# Nanobody side chains at the surface of a Fis family regulator

The target is a Fis family transcriptional regulator from Paraburkholderia saeva, possibly a single domain of it.

Target sequence: MSVSRSIHHAAPVVRALHARAGVMMLPRQAADALSLRYHLSLAVLDAGHGSHHHLSYVTQILMLTYVLVEAGYGEYPSAEFLSAMNGASAAFARGQQAGEWFLERETADRFAAILMLHDQQLLSVPVADIAIASDRAAAMSGM

Starting nanobody, numbered sequentially along the chain: QVQLVESGGGLVQPGRSLRLSCAASGYNISLFRVAWYRQAPGKQRELVASINNNGGTNYADSVKGRFTISRDNGKNTVYLQMNSLKPEDTAVYYCNVAFGDYWGQGTQVTVSS

The predicted pose of the binder on its target:
């Protein structure tokens, strides 16, 4: 049994059945609209006009991206997610203390790169799997 | 690089208290749900308590009212206060951070006369 993913690499038959059940894909226009929303939210943070909502939203997308990578959709180093989330933690603390909602440049650059991976996930991951991953991402924090 | 270190375990008599700590390094845990699990010999690991990033908690029925989970994000640490300990609480207690699925090495708690 494959161990690196708790449900990971179940027999090929199980994976094939899951893929069939989740064949519905996001329409391209919906994926583009979502992509615009999170990239724009990051740009608002970079321009110095961010809010708690902007930071929360892009952080939720980052967590969703991580969960989808763990589910086998795309590849990205876990250390980069860790670094991005450490930067996000610092940004939330600063925002709560001082009302200033922004990401340090290095963290913002990491977010931008990870959000480009999410662009590809939206084009290749079935809607059902995105929904499952979204529920798992929410359970990791309570955000 | 990421390390979770549990401490505070030991041998105590029934009815006594212990406070476990889980200190994280290399990883800021403030945004994430953290949980305590325990595993007694010959049994499956079971959830004891969890705390999410906004302070919301959940407890196993067997410890409800006796154990309290808390977090100090300034110290990057989560605690488990264990009161009114019983022999059936004897186990190795593990800390887990949900994002990244990191685990500590565990701390032994033994409750016996």
């Amino acid at each position: 049994m494959s161990v690196s993913r708790s449900i990971h690499h179940a027999a090929p038959v199980v994976r094939a059945l899951h893929a069939r059940a989740g064949v519905m894909m996001l329409p391209r226009q919906a994926a583009d609209a979502l992509s615009l929303r999170y990239h724009l939210s990051l740009a608002v943070l970079d321009a110095g006009h961010g809010s708690h909502h902007h930071l929360s939203y892009v952080t939720q997308i980052l967590m969703l991206t991580y969960v989808l990578v763990e589910a086998g959709y795309g590849e990205y180093p876990s250390a980069e997610f860790l670094s991005a989330m450490n930067g996000a933690s610092a940004a939330f603390a600063r925002g709560q203390q001082a009302g200033e909602w922004f990401l340090e440049r290095e963290t913002a650059d990491r977010f931008a790169a990870i959000l480009m991976l999410h662009d590809q996930q939206l084009l290749s991951v079935p809607v059902a799997d995105i929904a499952i991953a979204s529920d798992r991402a929410a359970a990791m924090s309570g955000m | 690089q990421v390390q979770l270190v549990e401490s505070g375990g030991g041998l105590v008599q029934p009815g006594r208290s212990l406070r476990l700590s889980c200190a994280a390094s290399g990883y800021n845990i403030s945004l994430f749900r953290v949980a305590w699990y325990r595993q007694a010999p010959g049994k499956q690991r079971e959830l004891v308590a969890s705390i999410n990033n906004n302070g919301g908690t959940n407890y196993a029925d067997s410890v409800k009212g006796r154990f309290t989970i808390s977090r100090d994000n300034g110290k990057n640490t989560v605690y488990l206060q264990m009161n009114s300990l019983k022999p059936e609480d004897t186990a190795v207690y593990y800390c887990n951070v949900a994002f990244g699925d990191y685990w500590g090495q565990g701390t032994q708690v033994t409750v016996s006369s």

Every structure and every effect on binding described here comes from computational prediction, not from measurement.

## CDR2 and CDR3 at the edges of the site

The first design makes the swap N52H in CDR2, where the binder's asparagine only grazes the target's S141 and G142. The predicted effect on binding is unfavorable. Histidine rests more fully against the same residues, so added contact alone is not enough. Its rigid ring may fit awkwardly beside the target's backbone. The starting sequence remains the template.

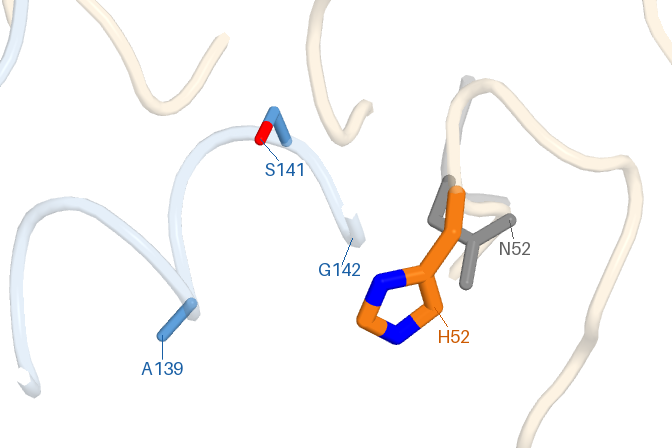
N52H near target residues A139, S141 and G142, with the old side chain gray, the new one orange and the target's residues blue. In every panel, a dashed line is a polar contact in that particular model; the text follows the consensus of the predictions, so the two can differ.

The next design tries G100F in CDR3, where the binder's glycine forms a backbone hydrogen bond with the target's Y66. By prediction, the swap probably makes no difference to binding. The new ring lies against the target's Y66, F81 and L82, but the hydrogen bond is gone, and the two effects may cancel. The template is unchanged.

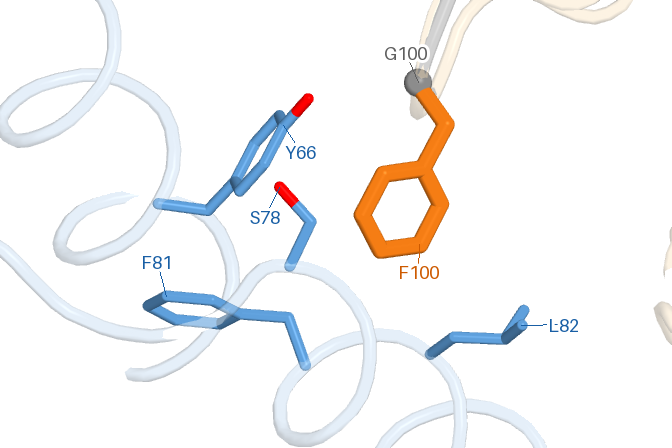
G100F with target residues Y66, S78, F81 and L82.

## CDR1 and CDR3 along the helices

This design combines N28S, F32L, R33K and G100F. The binder's N28 makes a backbone hydrogen bond to the target's N86 and touches S89, while its F32 sits against the target's M63 and M85. Binder R33 hydrogen bonds to the backbone of target A139 and M140, and binder G100 has its bond to Y66. In a word, the predicted result is better.

The binder's S28 keeps the bond to N86 and adds one to S89, plausibly because a short hydroxyl side chain suits that close approach. Its L32 makes only light contact, K33 keeps the arginine's bonds and touches the target's S141, and F100 covers the target's Y66 and L82. Elsewhere, binder L31 gains contact with target M85 as F99 loses it, and binder N53 stops resting against S141. No single swap can take the credit, and all four enter the template.

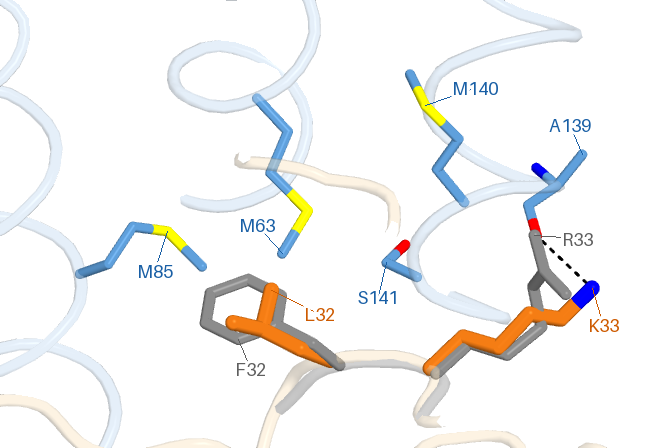
R33K and F32L with target residues M63, M85, A139, M140 and S141.

Y27W and F100I come next. The binder's Y27 leans on the target's L82, and its F100 touches both L82 and Y66. In this model, the pair appears to leave the binder far worse at binding the target. No reliable bound arrangement emerges, so there are no new contacts to read. Tryptophan may be too bulky, or branched isoleucine a poor substitute for a flat ring, but the two cannot be separated here. Neither is kept.

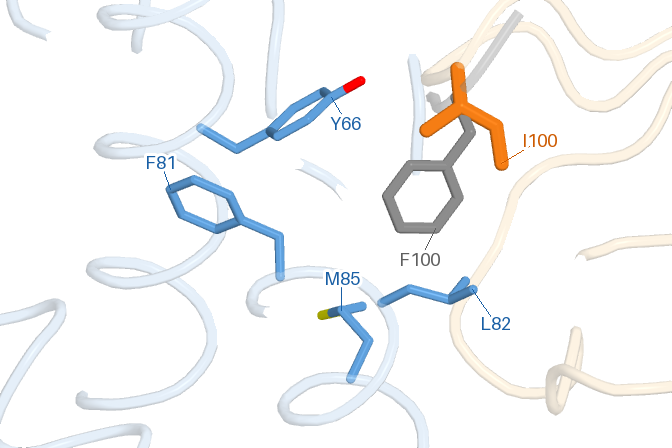
F100I, laid onto the earlier design's pose, with target residues Y66, F81, L82 and M85.

F99L changes the CDR3 ring that sits among the target's M63, Y66 and M140. With it in place, predicted binding is much weaker than for the template. Leucine reaches the same residues, so the list of partners does not explain the loss. A broad aromatic face probably fills the space between methionines and a tyrosine better than a smaller, branched side chain. The template keeps F99.

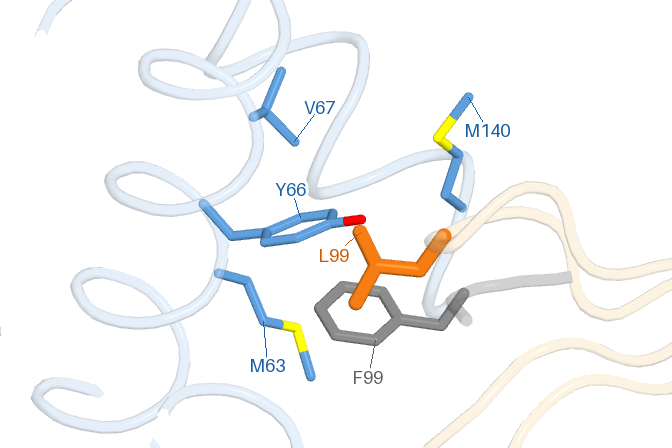
F99L among target residues M63, Y66, V67 and M140.

Y27N replaces the binder tyrosine that rests on the target's L82. The computed outcome is a loss of binding. Asparagine still touches L82 and also reaches the target's N86, while binder F99 picks up target V67. Even so, a small polar amide is likely a poorer cover for a leucine than a tyrosine ring is. Y27 stays.

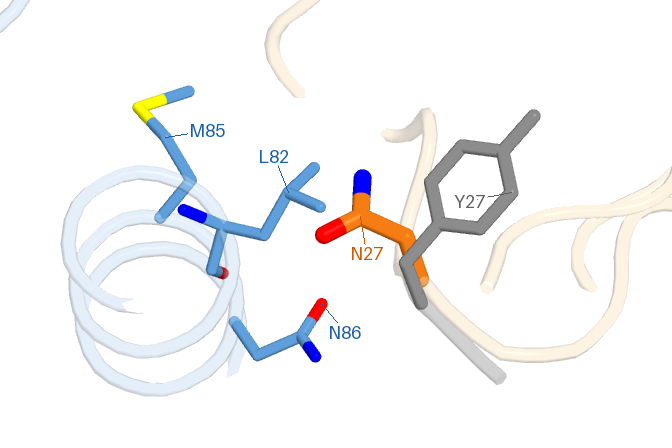
Y27N beside target residues L82, M85 and N86.

## CDR2 and the target's C-terminal tail

N53S alters a binder residue whose main chain hydrogen bonds to the main chain of the target's S141. The predicted effect is favorable. Serine keeps that link and adds a side-chain hydrogen bond to the S141 backbone, and the binder's neighboring N54 now bonds to the backbone of target G142. The shorter side chain seems to let CDR2 settle closer to the tail, where exposed backbone offers polar partners. S53 joins the template.

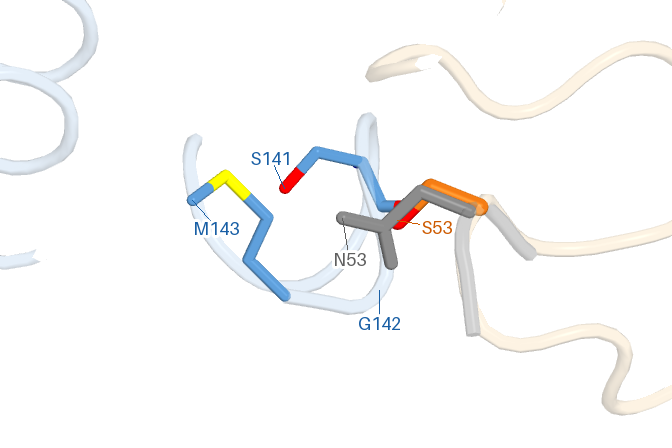
N53S with target residues S141, G142 and M143.

The following design makes N52R, at a binder asparagine that now rests against the target's G142. On the prediction, this swap probably improves binding. Arginine also rests on G142, and the differences appear around it. Binder L31 gains a backbone hydrogen bond to target S141, and binder S53 bonds to the backbone of G142 and M143, although binder K33 no longer leans on S141. A long, flexible side chain may accommodate the tail in a way the histidine ring could not. R52 is carried forward.

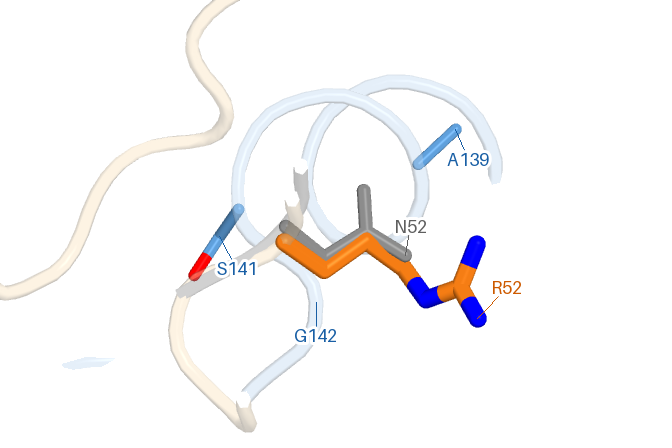
N52R near target residues A139, S141 and G142.

## The helical face and its borders

S28G is paired with F100K. The binder's S28 hydrogen bonds to the target's N86 and S89, and its F100 lies over the target's Y66 and L82. Summed up briefly, the prediction is much worse. The model cannot place this binder with confidence. Glycine removes the hydroxyl that bonded to S89, and lysine brings a charge to a largely nonpolar patch, so either could be responsible. The template stands.

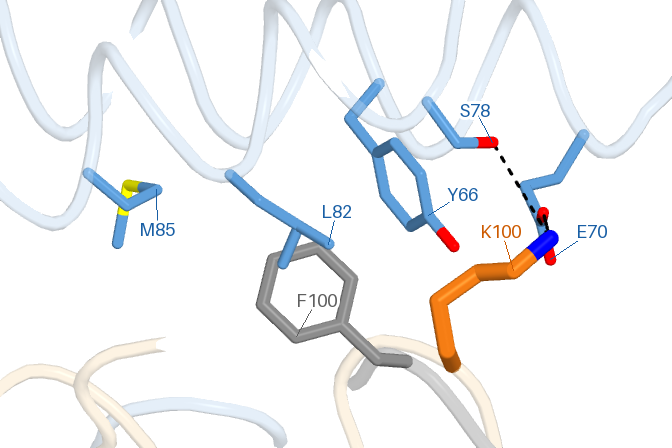
F100K with target residues Y66, E70, S78, L82 and M85.

The next design carries S30P, L31K, K33E and R52Y. The binder's S30 hydrogen bonds to the target's S89, and its L31 nestles among target M85, A88, S89 and F92 while bonding through its backbone to S141. Binder K33 pairs its backbone with target M140 and S141 and leans on M140, and binder R52 touches G142.

These swaps appear to leave the modelled binder far worse at binding the target, with no dependable docking. Proline removes a hydroxyl and constrains the loop, lysine puts a charge in a greasy site, glutamate reverses a charge, and tyrosine stiffens the side chain beside the tail. Any of these might contribute, and none is kept.

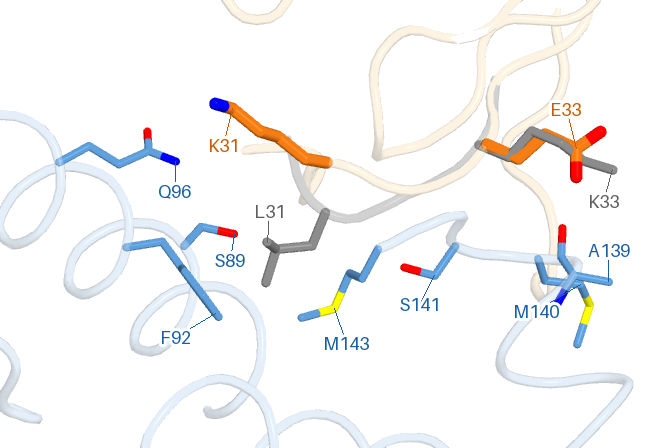
L31K and K33E, laid onto the earlier design's pose, with target residues including S89, F92, A139, M140 and S141.

F99A returns to the binder ring held by the target's M63, Y66 and M140. With alanine there, predicted binding is far weaker than for the template, and the position of the binder becomes uncertain. A methyl group would leave most of the ring's space empty. Together with the leucine result, this suggests that F99 is an anchor, and it stays.

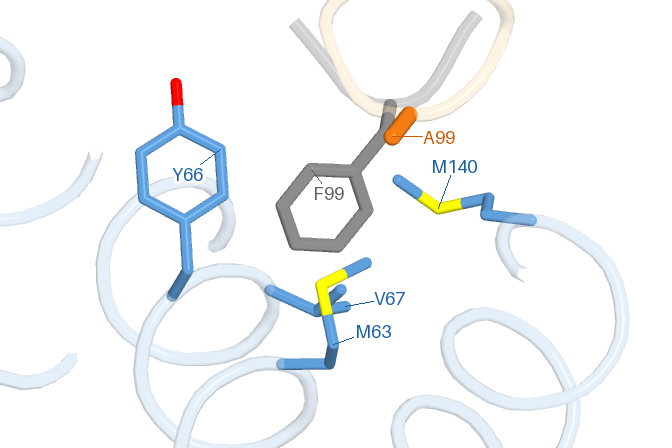
F99A with target residues M63, Y66, V67 and M140.

F100V changes only the binder ring that spans the target's Y66 and L82. The outcome is a large predicted loss of binding, with no trustworthy complex to inspect. Size alone is an unlikely explanation, since glycine and phenylalanine performed alike in the starting sequence. Valine may offer neither the backbone freedom of glycine nor the reach of the ring, and its branch near the main chain could strain the loop. The template keeps F100.

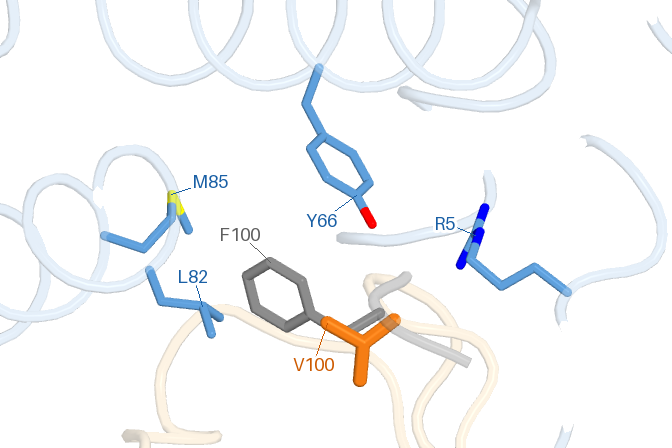
F100V with target residues R5, Y66, L82 and M85.

Y27R and S28A alter adjacent CDR1 residues of the binder: the tyrosine against the target's L82 and the serine bonded to its N86 and S89. The predicted effect is strongly unfavorable, and the model settles on no convincing way to bind. Arginine sets a charge beside a leucine, and alanine cannot make the side-chain bond to S89. Their shares of the loss are unknown, and both are dropped.

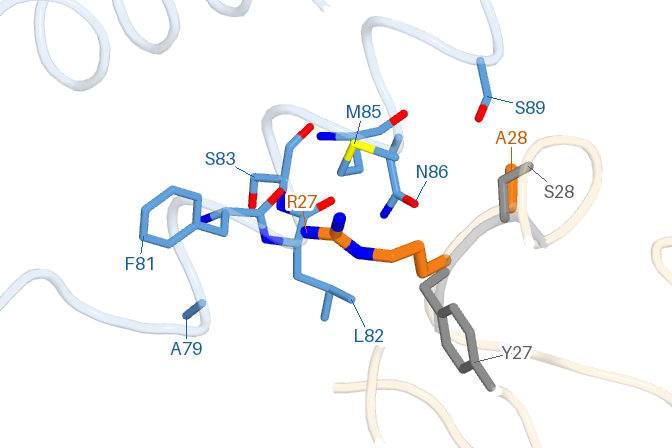
Y27R and S28A, laid onto the earlier design's pose, with target residues including L82, M85, N86 and S89.

Another design combines Y27W, S28Y, L31Y and F99Q. In the template, binder Y27 covers target L82 and binder S28 bonds to N86 and S89. The binder's L31 sits by the target's M85, A88, S89 and F92, and its F99 by M63, Y66 and M140. Going by the prediction, this set probably impairs binding severely. No credible pose results. The larger rings could crowd CDR1 against the helix, while glutamine makes the likely CDR3 anchor polar. The template does not change.

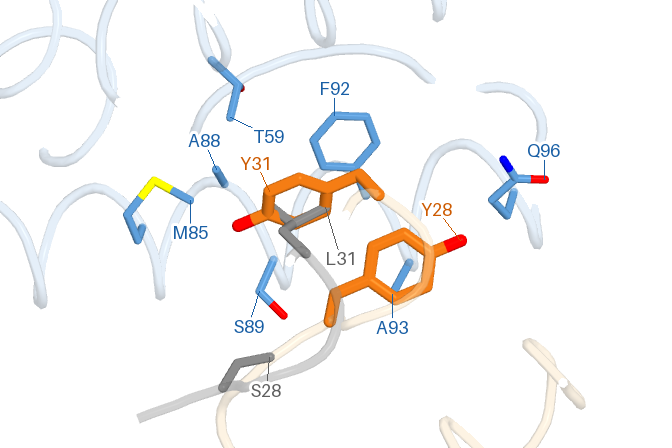
L31Y and S28Y with target residues including M85, A88, S89 and F92.

G26D, L31Q, N54E and F99W reach across all three binder loops. G26 brushes the target's L82 and N86, and L31 occupies its site by the target's M85 and F92. Binder N54 hydrogen bonds to the backbone of target G142, and F99 lies among M63, Y66 and M140.

The short verdict from the prediction is far worse, again without a well-defined complex. Glutamine may be too polar for the leucine's site and tryptophan too large for the phenylalanine's, while the new acids could disturb close approaches to the target. The design isolates none of these possibilities and is set aside.

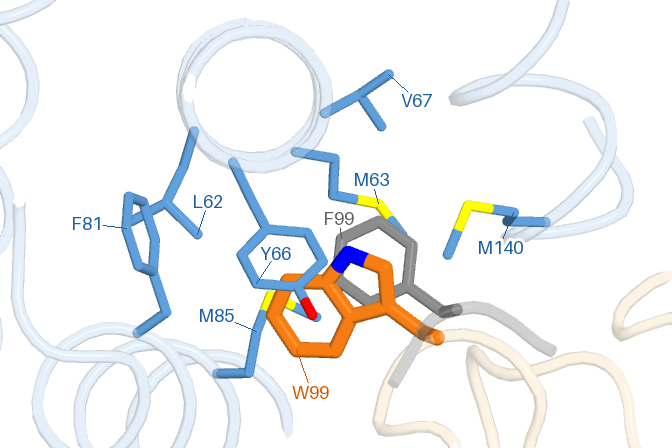
F99W with target residues including M63, Y66, V67, M85 and M140.

## CDR1 and the base of CDR3

I29F and Y102H are made together. The binder's I29 has no lasting contact with the target, and its Y102 only skims the target's L82. In this model, the pair appears to leave the binder better at binding the target. Neither new residue touches the target consistently, so the contacts do not explain the gain. An indirect effect on loop shape is possible. Both swaps enter the template.

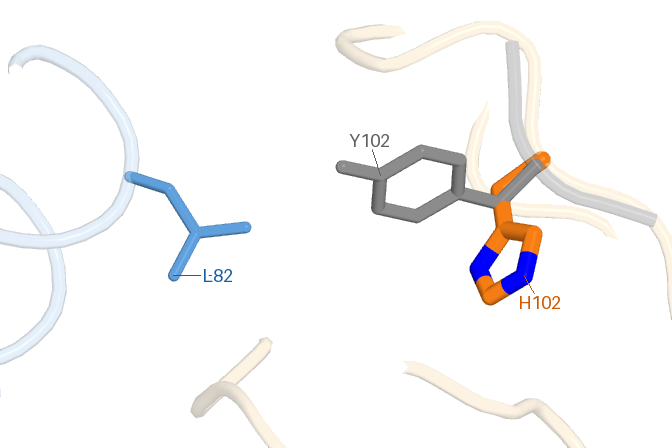
Y102H near target residue L82.

S28L replaces the binder serine that hydrogen bonds to the target's N86 and S89. With leucine in place, predicted binding is much weaker than for the template, and no bound pose can be trusted. The position has accommodated asparagine and serine, both polar. Leucine cannot form a side-chain hydrogen bond and may crowd the helix. S28 stays.

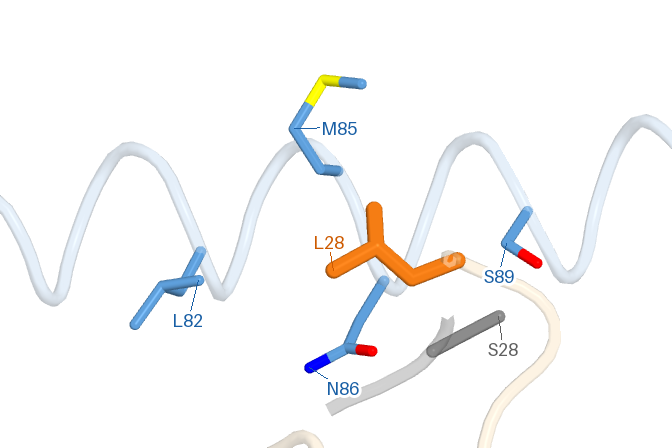
S28L with target residues L82, M85, N86 and S89.

## The whole interface

The best design carries N28S, I29F, F32L, R33K, N52R, N53S, G100F and Y102H. It is predicted to bind far better than the starting nanobody, and its interface is modelled with confidence.

Final sequence: QVQLVESGGGLVQPGRSLRLSCAASGYSFSLLKVAWYRQAPGKQRELVASIRSNGGTNYADSVKGRFTISRDNGKNTVYLQMNSLKPEDTAVYYCNVAFFDHWGQGTQVTVSS

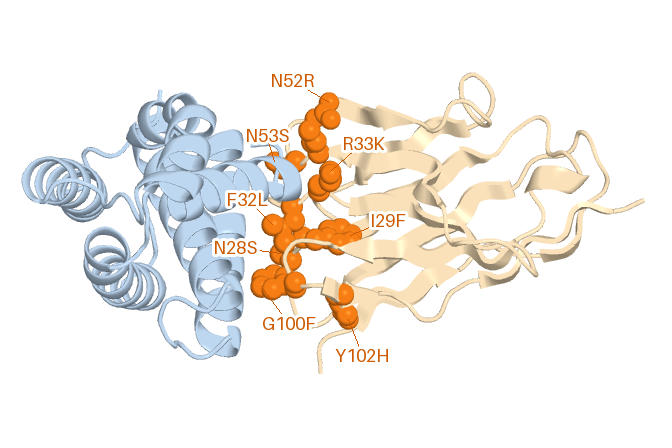
The final complex, with the target pale blue, the binder pale orange and the side chains that differ from the start as orange spheres.

On the target's nonpolar helical surface, the predictions favor aromatic side chains: binder F99 among M63, Y66 and M140, F100 across Y66 and L82, and Y27 against L82. The binder's L31 fills the neighboring site by the target's M85, A88 and F92, with L32 also touching M85, although position 31 was only ever changed alongside others.

At the target's N86 and S89, the predictions favor small hydrogen-bonding residues, here the binder's S28 and S30. Along the target's A139 to M143, they favor bonds to the backbone from binder L31, K33, S53 and N54, with a short serine at 53 and a flexible arginine at 52.

The clearest things to avoid in the binder, judging by single swaps, are leucine or alanine at 99, valine at 100 and leucine at 28, followed by asparagine at 27 and histidine at 52. Designs that put charges against the nonpolar patches are also predicted to fare badly, though each carried other swaps too.